The starting design is an antibody Fv that sits across a patch of loops and helices on pseudoazurin from Roseitalea.

Target sequence: MVFEPDFLRIEPGDTVKFIATDPAHNAESILEMIPEGAETFKGKINEEIEVTFDVEGLYGIKCLPHYAMGMVMTVAVGDVTEVPQNYLEGRIPPRARERFETQLSNL

Starting design: VH: QVQLVESGGGLVKPGGSLRLSCAASGFTFDDDWATWIRQAPGQGLEWVSYILDDGELIYYADSVKGRFTISRDNAKNSLFLQMNSLRVEDTAVYYCARFSQYVDSIVWGQGTTVTVSS VL: DIQMTQSPSSLSASVGDRVTITCRASQSISSLNNWYQQKPGKAPKLLIYANYYLDSGVPSRFSGSGSGTDFTLTISSLQPEDFATYYCQQRDVNLRWTFGQGTRLEIK

Folding the sequences together gives this model.
């Protein structure tokens, strides 16, 4: 249960398409893990969505039904080099936290 | 303290219906699994159904699919199981449970007994 | 559906023994196998989640291991309060959950 890729660096204004290749997946932003001023998004289960990322920063993304299994992704928009203070301090399942920490090593 | 309390169990004849209720206190179901699990007398645990994320994802065990309907009412902070076309093999203690994404928040009710007998 | 088969179905052991209970899935599952303890007349209690994470307040003598199809619960030094029935559970890819049939642990 993973996003592929599970880390992506893009430029502001770029669009990412989240494709549901298997049943029972979605992509949604984690509220406490998006840049200030960015819009949240939440795809429906089995829905293919496109998200345009206008605000620079780090975005934490989960598959809601598989969050506890570590199905998470990081999108870095722009020239992000640092993890914001308190980025990982919310309630994060242990497997997902391990995945985020690995993903963030790509900064 | 977080708590789940089941109600609505009882004796019913085969082919009958019952509606189970589960009231939550001390927490809300939010994005966790609100779940029904049953245990027949002297038997193991069997997952029955869950509802995730306000109804975006609902799954049933094959043994109950088409006969049982899970639902929740956020205003009442409650979970329900409508059981139709009941069979003798549905006889069990029915537990309501919240399974957290974070697993440190799993909460079980005390169970309510359903007996299906002629 | 994925079947979860526990071995043994029951066992007797003495206080201080190392006890091992196994669970086999009928097909490979991701790393989300849970273990539960249940005492007579009580709701189940979570011990191990996601194969090997210890739930809060569970004694360190309990441990979990395995992946894919084979999972193990170990009690390193059996205590009198560990007399119970133990269940494994998968929460995997098809999102329909399955429990093992249970292992009844009796103290000799």
């Amino acid at each position: 249960m993973v996003f592929e890729p599970d880390f992506l660096r893009i430029e502001p204004g770029d669009t990412v398409k989240f494709i549901a290749t298997d049943p029972a997946h979605n992509a949604e932003s984690i509220l406490e893990m998006i840049p200030e001023g960015a819009e949240t998004f939440k795809g429906k289960i089995n829905e293919e969505i496109e998200v345009t990322f206008d605000v620079e920063g780090l975005y934490g993304i989960k598959c809601l039904p598989h969050y506890a299994m570590g199905m998470v992704m990081t999108v870095a928009v722009g020239d992000v080099t640092e993890v914001p203070q308190n980025y990982l301090e919310g309630r994060i399942p242990p497997r997902a936290r391990e995945r985020f920490e690995t993903q963030l090593s790509n900064l | 303290q977080v708590q789940l309390v089941e109600s609505g169990g009882g004796l019913v004849k085969p082919g009958g219906s019952l509606r189970l209720s589960c009231a939550a206190s001390g927490f809300t179901f939010d994005d966790d699994w609100a779940t029904w699990i049953r245990q027949a007398p002297g038997q193991g645990l069997e997952w029955v159904s869950y509802i995730l994320d306000d109804g975006e994802l609902i799954y049933y065990a094959d043994s109950v699919k088409g006969r049982f309907t899970i639902s929740r009412d956020n205003a009442k902070n409650s979970l329900f199981l409508q059981m139709n076309s009941l069979r003798v093999e549905d006889t069990a203690v029915y537990y309501c449970a919240r399974f957290s994404q974070y697993v440190d928040s799993i909460v079980w009710g005390q169970g309510t007994t359903v007996t299906v007998s002629s | 559906d994925i079947q979860m088969t526990q071995s043994p179905s029951s066992l007797s052991a003495s206080v201080g023994d190392r006890v091992t209970i196994t669970c086999r899935a009928s097909q490979s599952i991701s790393s989300l196998n849970n273990w539960y303890q249940q005492k007579p007349g009580k709701a189940p209690k979570l011990l191990i989640y996601a194969n090997y994470y210890l739930d809060s307040g569970v004694p360190s003598r309990f441990s979990g291991s395995g992946s894919g199809t084979d999972f193990t619960l170990t009690i390193s030094s059996l205590q009198p309060e560990d007399f119970a029935t133990y269940y494994c559970q998968q929460r995997d890819v098809n999102l329909r959950w399955t429990f093992g049939q249970g292992t009844r642990l009796e103290i000799k």

All structures and changes in binding described here are predictions, not measurements. Numbering runs sequentially along each chain, and binder residues are marked heavy or light.

Heavy W33, L52 and L57 and light L95 gather around target P65. Heavy Y102 lies against target Y67, R91, I92 and P93, while heavy Q101 hydrogen-bonds to the target backbone. Salt bridges join heavy D53 to target K42 and heavy D104 to target R91. The light chain also reaches target M69, P94 and R95. Each round makes one or more swaps in the best design so far, the incumbent.

Round 1 tries heavy D53A+Q101S, which ranks worse. The original side chains supply the salt bridge to target K42 and hydrogen bonds to the backbone of target L64 and A68. Shortening both may sacrifice these links, but the variant cannot be placed reliably.

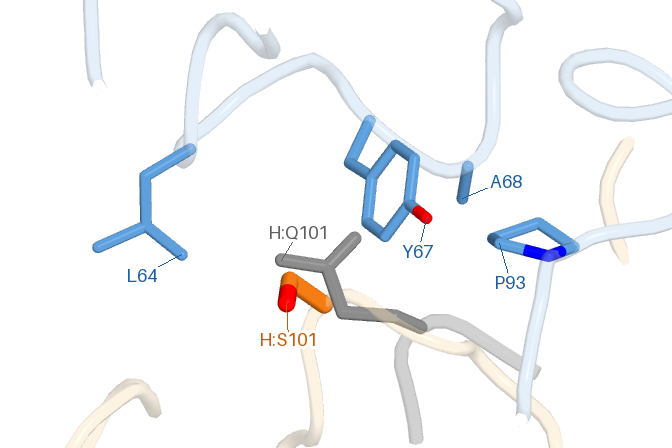
Heavy Q101S near target L64, Y67, A68 and P93, with the old side chain gray, the new one orange and target residues blue. Here and below, any dashes link polar atoms that lie close in one sampled model; the text goes by what most predictions agree on, which may be fewer bonds.

In round 2, heavy Q101M+Y102W is predicted to be strongly deleterious. Methionine cannot reproduce glutamine's hydrogen bonds, and tryptophan needs more room than tyrosine beside target Y67 and P93. Either could matter, and no trustworthy pose emerges to distinguish them.

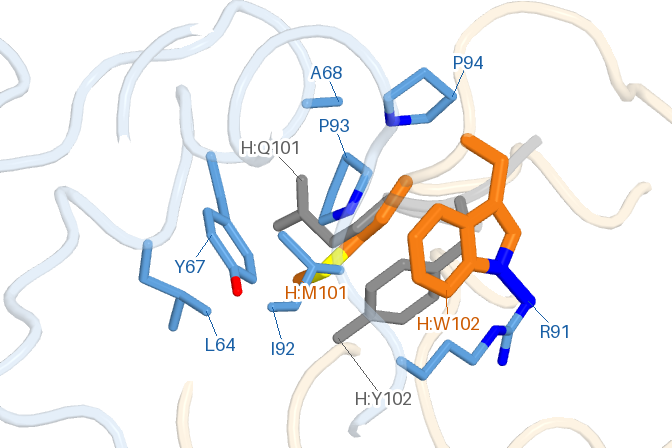
Heavy Q101M+Y102W among target L64, Y67, A68, R91 and P93.

Round 3, heavy L52F + light S31T, ranks about the same and is not kept. The phenylalanine touches target P65 but not L64, and the threonine lacks serine's hydrogen bond to target R95. The binder shifts, losing the salt bridge to target K42 while heavy W33 picks up target L64, so gains may offset losses.

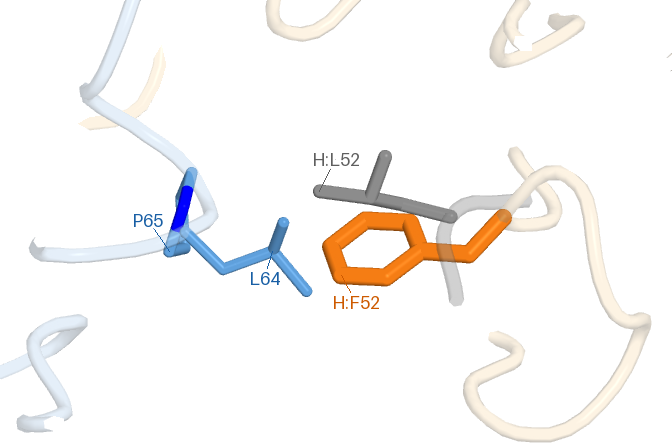
Heavy L52F beside target L64 and P65.

For heavy D31S+S100K in round 4, the predicted effect is strongly negative. Neither original residue holds a steady target contact, and the variant's placement is uncertain. Both swaps make the binder more positive, which plausibly suits a site bearing target K62 and R91 poorly.

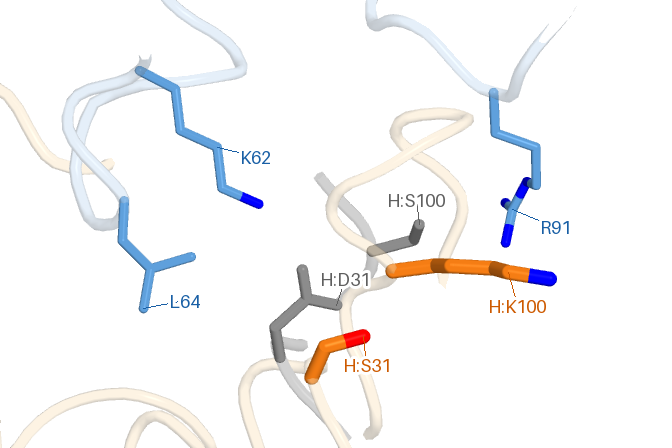
Heavy D31S+S100K laid onto the earlier pose, near target K62, L64 and R91.

Heavy Y59L, in round 5, is predicted to be neutral. A glancing contact with target A24 disappears, while heavy E56 gains a salt bridge to target K42. The ring seems dispensable, but the starting design remains the incumbent.

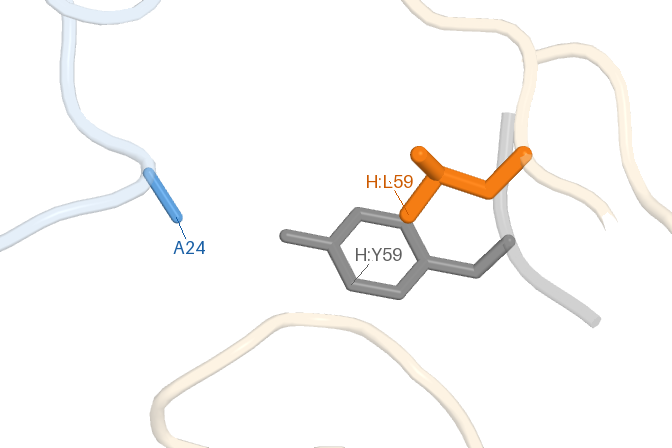
Heavy Y59L beside target A24.

Round 6 combines heavy Q101S + light R91F and ranks better, becoming the incumbent. The serine gives up glutamine's hydrogen bonds and only brushes target L64, Y67 and A68, while neighbouring heavy S100 gains a hydrogen bond to target R91. Light F91 grazes target M69, as the arginine does. Trading a positive charge for a nonpolar ring beside methionine may help, though neither swap is tested alone.

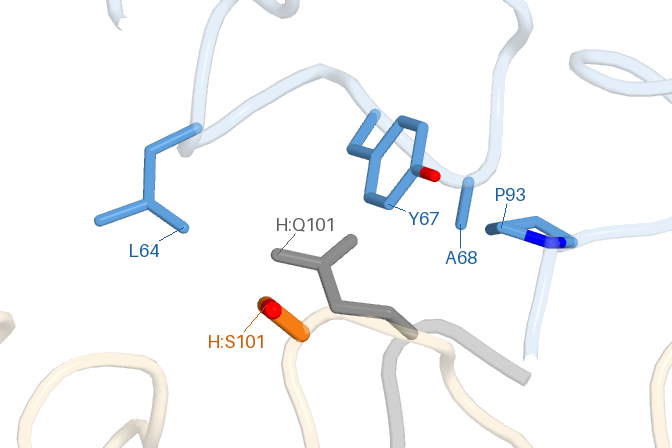
Heavy Q101S with target L64, Y67, A68 and P93.

With heavy L52D + light S31D in round 7, predicted affinity is far lower. In the incumbent, the leucine rests on target L64 and P65, and the serine has a backbone hydrogen bond to target R95. The variant has no dependable pose, but burying a carboxylate against that nonpolar pair is a likely cost.

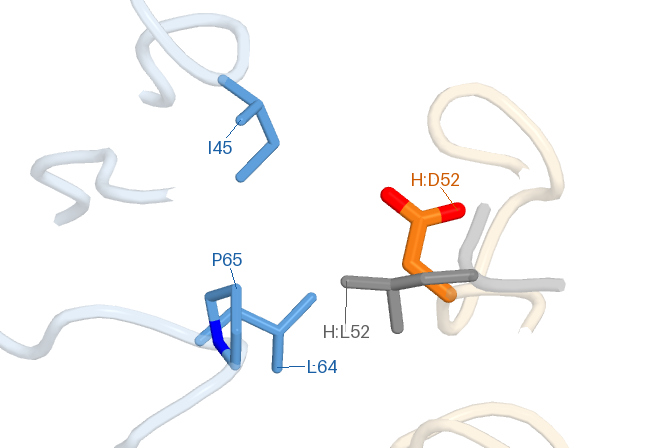
Heavy L52D near target I45, L64 and P65.

Round 8 tests heavy Y102W alone, and it ranks worse. Tryptophan keeps target R91 and P93 and adds I92, but loses target Y67, and heavy V103 comes away from target A68. The larger ring apparently fits this niche less well.

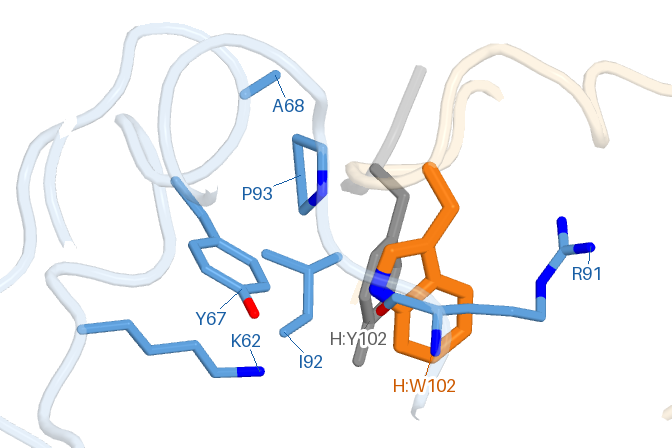
Heavy Y102W among target Y67, A68, R91, I92 and P93.

Heavy D104L in round 9 is predicted to be deleterious. Leucine finds target A68, but the salt bridge to target R91 goes, along with the hydrogen bond from heavy S100 to that arginine. The new nonpolar contact seems a poor exchange for this polar network.

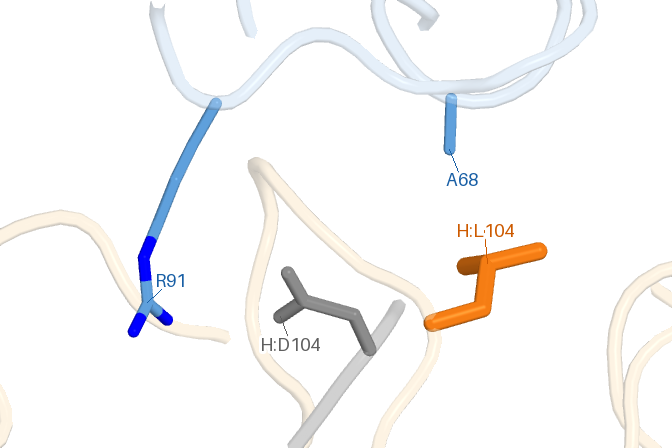
Heavy D104L with target A68 and R91.

Round 10 brings heavy L52P + light S30R+V93P+L95F, which ranks far worse. The replaced residues cover target L64, P65, H66 and M69, and no convincing pose is found without them. Prolines could distort the contacting loops, and the arginine could repel target R95, but the blame cannot be assigned.

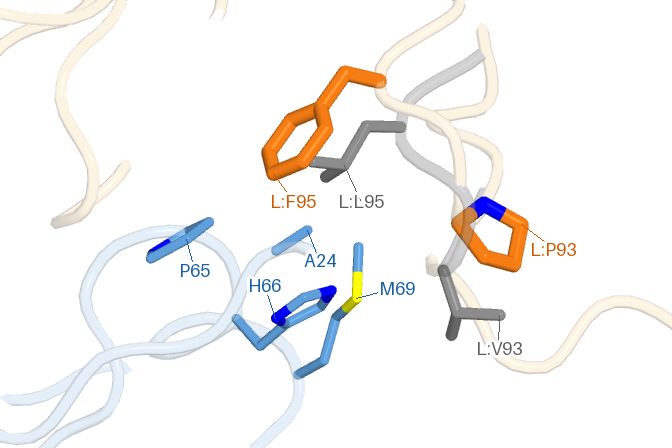
Light V93P+L95F laid onto the earlier pose, near target A24, P65, H66 and M69.

In round 11, light S30P gives higher predicted affinity and is carried forward. Serine skims target M69 and R95, and proline skims only M69, so contacts do not explain the gain. Proline may steady the first light-chain loop in a useful shape.

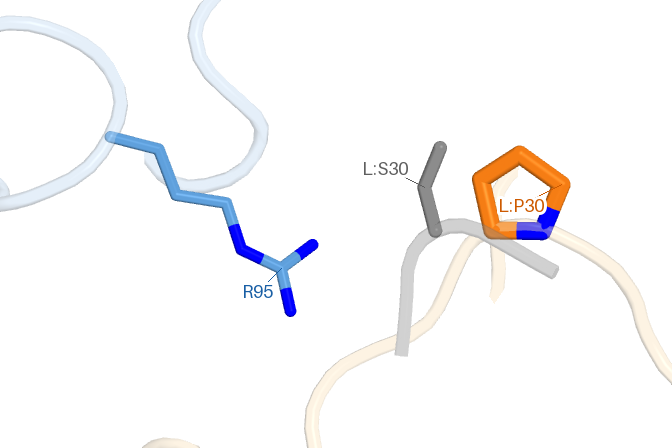
Light S30P near target R95.

Light V93S+W97Y leaves the ranking essentially unchanged in round 12, and the incumbent stays. Serine loses valine's contact with target M69 but keeps target M1 and the backbone hydrogen bond to target H66, which needs no particular side chain. Neither aromatic residue at light 97 steadily engages the target.

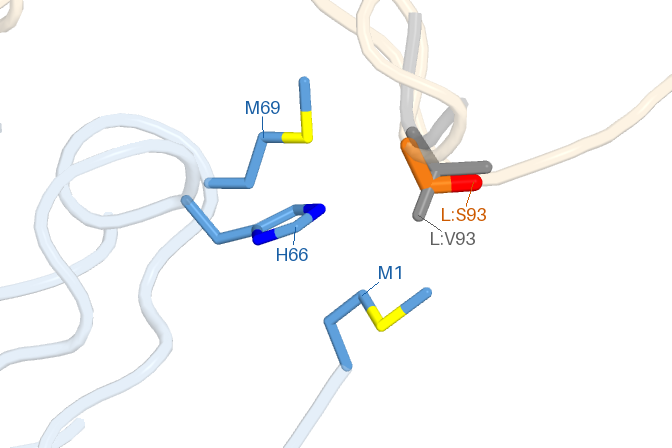
Light V93S beside target M1, H66 and M69.

Round 13 makes heavy Y102D, with a strongly negative predicted effect. Aspartate forms a salt bridge to target K62 but abandons the ring's packing against target Y67, R91, I92 and P93. Heavy D104 also loses its salt bridge, and heavy L52 and L57 leave target P65. A new charge pair apparently cannot replace a ring that helps seat the binder.

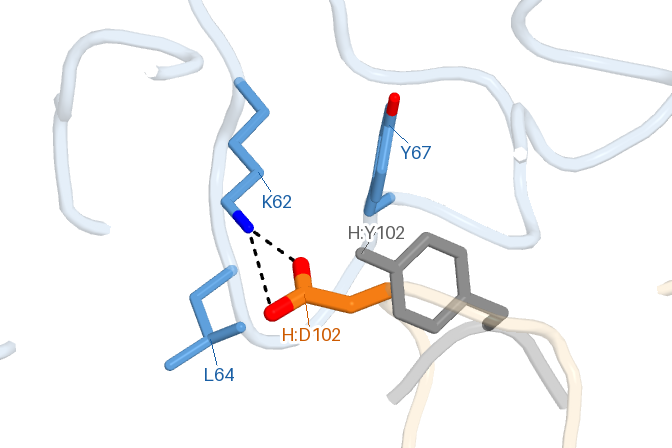
Heavy Y102D near target K62, L64 and Y67, with the old binder laid onto the new pose.

Heavy L52F+L57H+S101W+Y102L ranks far worse in round 14. The binder shifts, with heavy 52 and 57 leaving target P65 and the new tryptophan settling on target L64 and P65. The new leucine retains the tyrosine's partners except target I92. Fresh salt bridges appear too, which suggests that added contacts need not compensate for a disturbed fit.

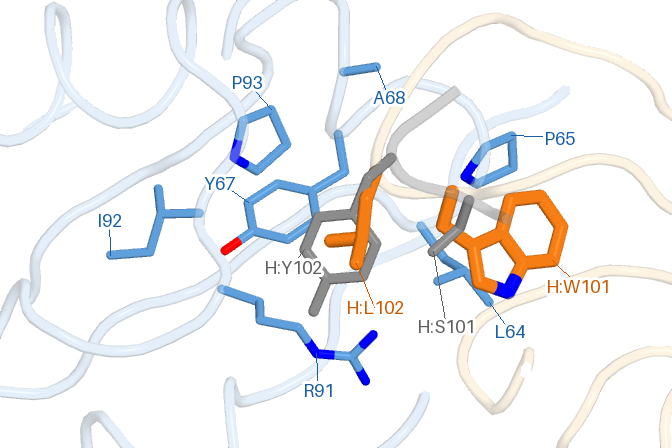
Heavy S101W+Y102L among target L64, P65, Y67, R91 and P93.

Round 15 introduces heavy V103G + light N51D+D55Y+V93S, and predicted affinity is far higher, making this the incumbent. Light D51 forms a salt bridge with target R95, which the asparagine scarcely reaches. Heavy G103 eases off target A68, light 55 still has no steady contact, and light S93 keeps the backbone bond to target H66 while shedding valine's packing. The salt bridge is an attractive explanation, although glycine may also relax its loop, and no swap is isolated.

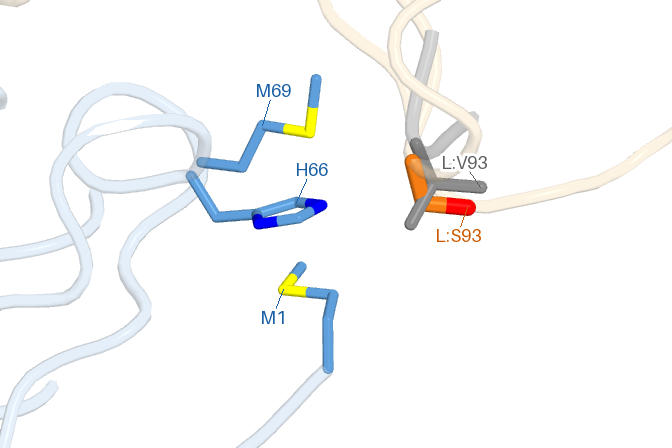
Light V93S with target M1, H66 and M69.

In round 16, heavy L57F is predicted to be neutral and is not adopted. Leucine touches target A24, I45 and P65, whereas phenylalanine touches only A24. The contacts leave unexplained why this costs so little.

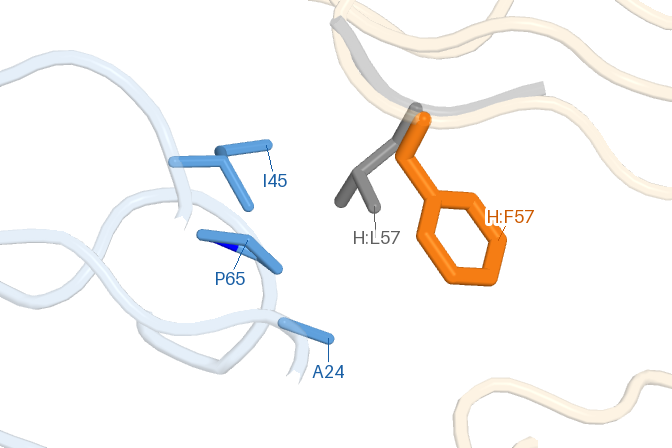
Heavy L57F near target A24, I45 and P65.

The best design overall comes from round 15. It carries heavy Q101S+V103G and light S30P+N51D+D55Y+R91F+V93S, ranks far better than the start, and has a confidently predicted interface.

Final design: VH: QVQLVESGGGLVKPGGSLRLSCAASGFTFDDDWATWIRQAPGQGLEWVSYILDDGELIYYADSVKGRFTISRDNAKNSLFLQMNSLRVEDTAVYYCARFSSYGDSIVWGQGTTVTVSS VL: DIQMTQSPSSLSASVGDRVTITCRASQSIPSLNNWYQQKPGKAPKLLIYADYYLYSGVPSRFSGSGSGTDFTLTISSLQPEDFATYYCQQFDSNLRWTFGQGTRLEIK

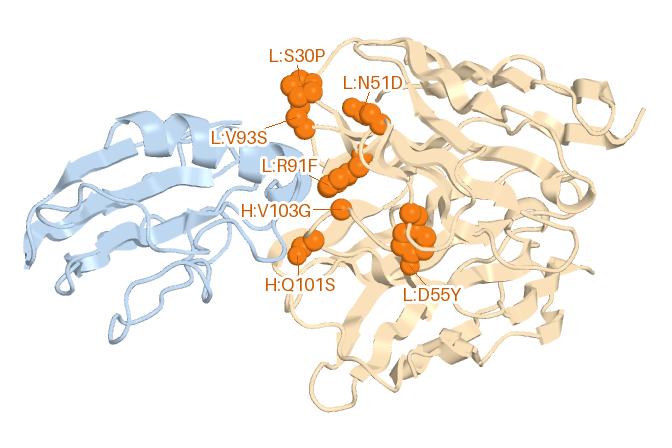
The whole final complex, with the target pale blue, the binder pale orange and side chains that differ from the start as orange spheres.

Against this target, the predictions favor a nonpolar centre flanked by well-placed acids. Heavy W33, L52 and L57 and light L95 surround target P65, while light L32 and F91 cover target M69. Heavy 102 does best as tyrosine, lying against target Y67, R91 and P93. Around this centre, heavy D104 pairs with target R91, light D51 with target R95, and heavy D31 and D53 with target K42, although only the first pairing is tested by a single swap. Proline is favored at light 30, and small residues at heavy 101, heavy 103 and light 93 work within the combinations kept.

The predictions argue against tryptophan or aspartate at heavy 102 and against trading the acid at heavy 104 for leucine. Combined swaps suggest, less firmly, avoiding charge or proline at heavy 52, extra positive charge near the target's lysines and arginines, and several bulky replacements at once around target L64 and P65. Acids appear most useful where they reach a basic partner and leave the central packing intact.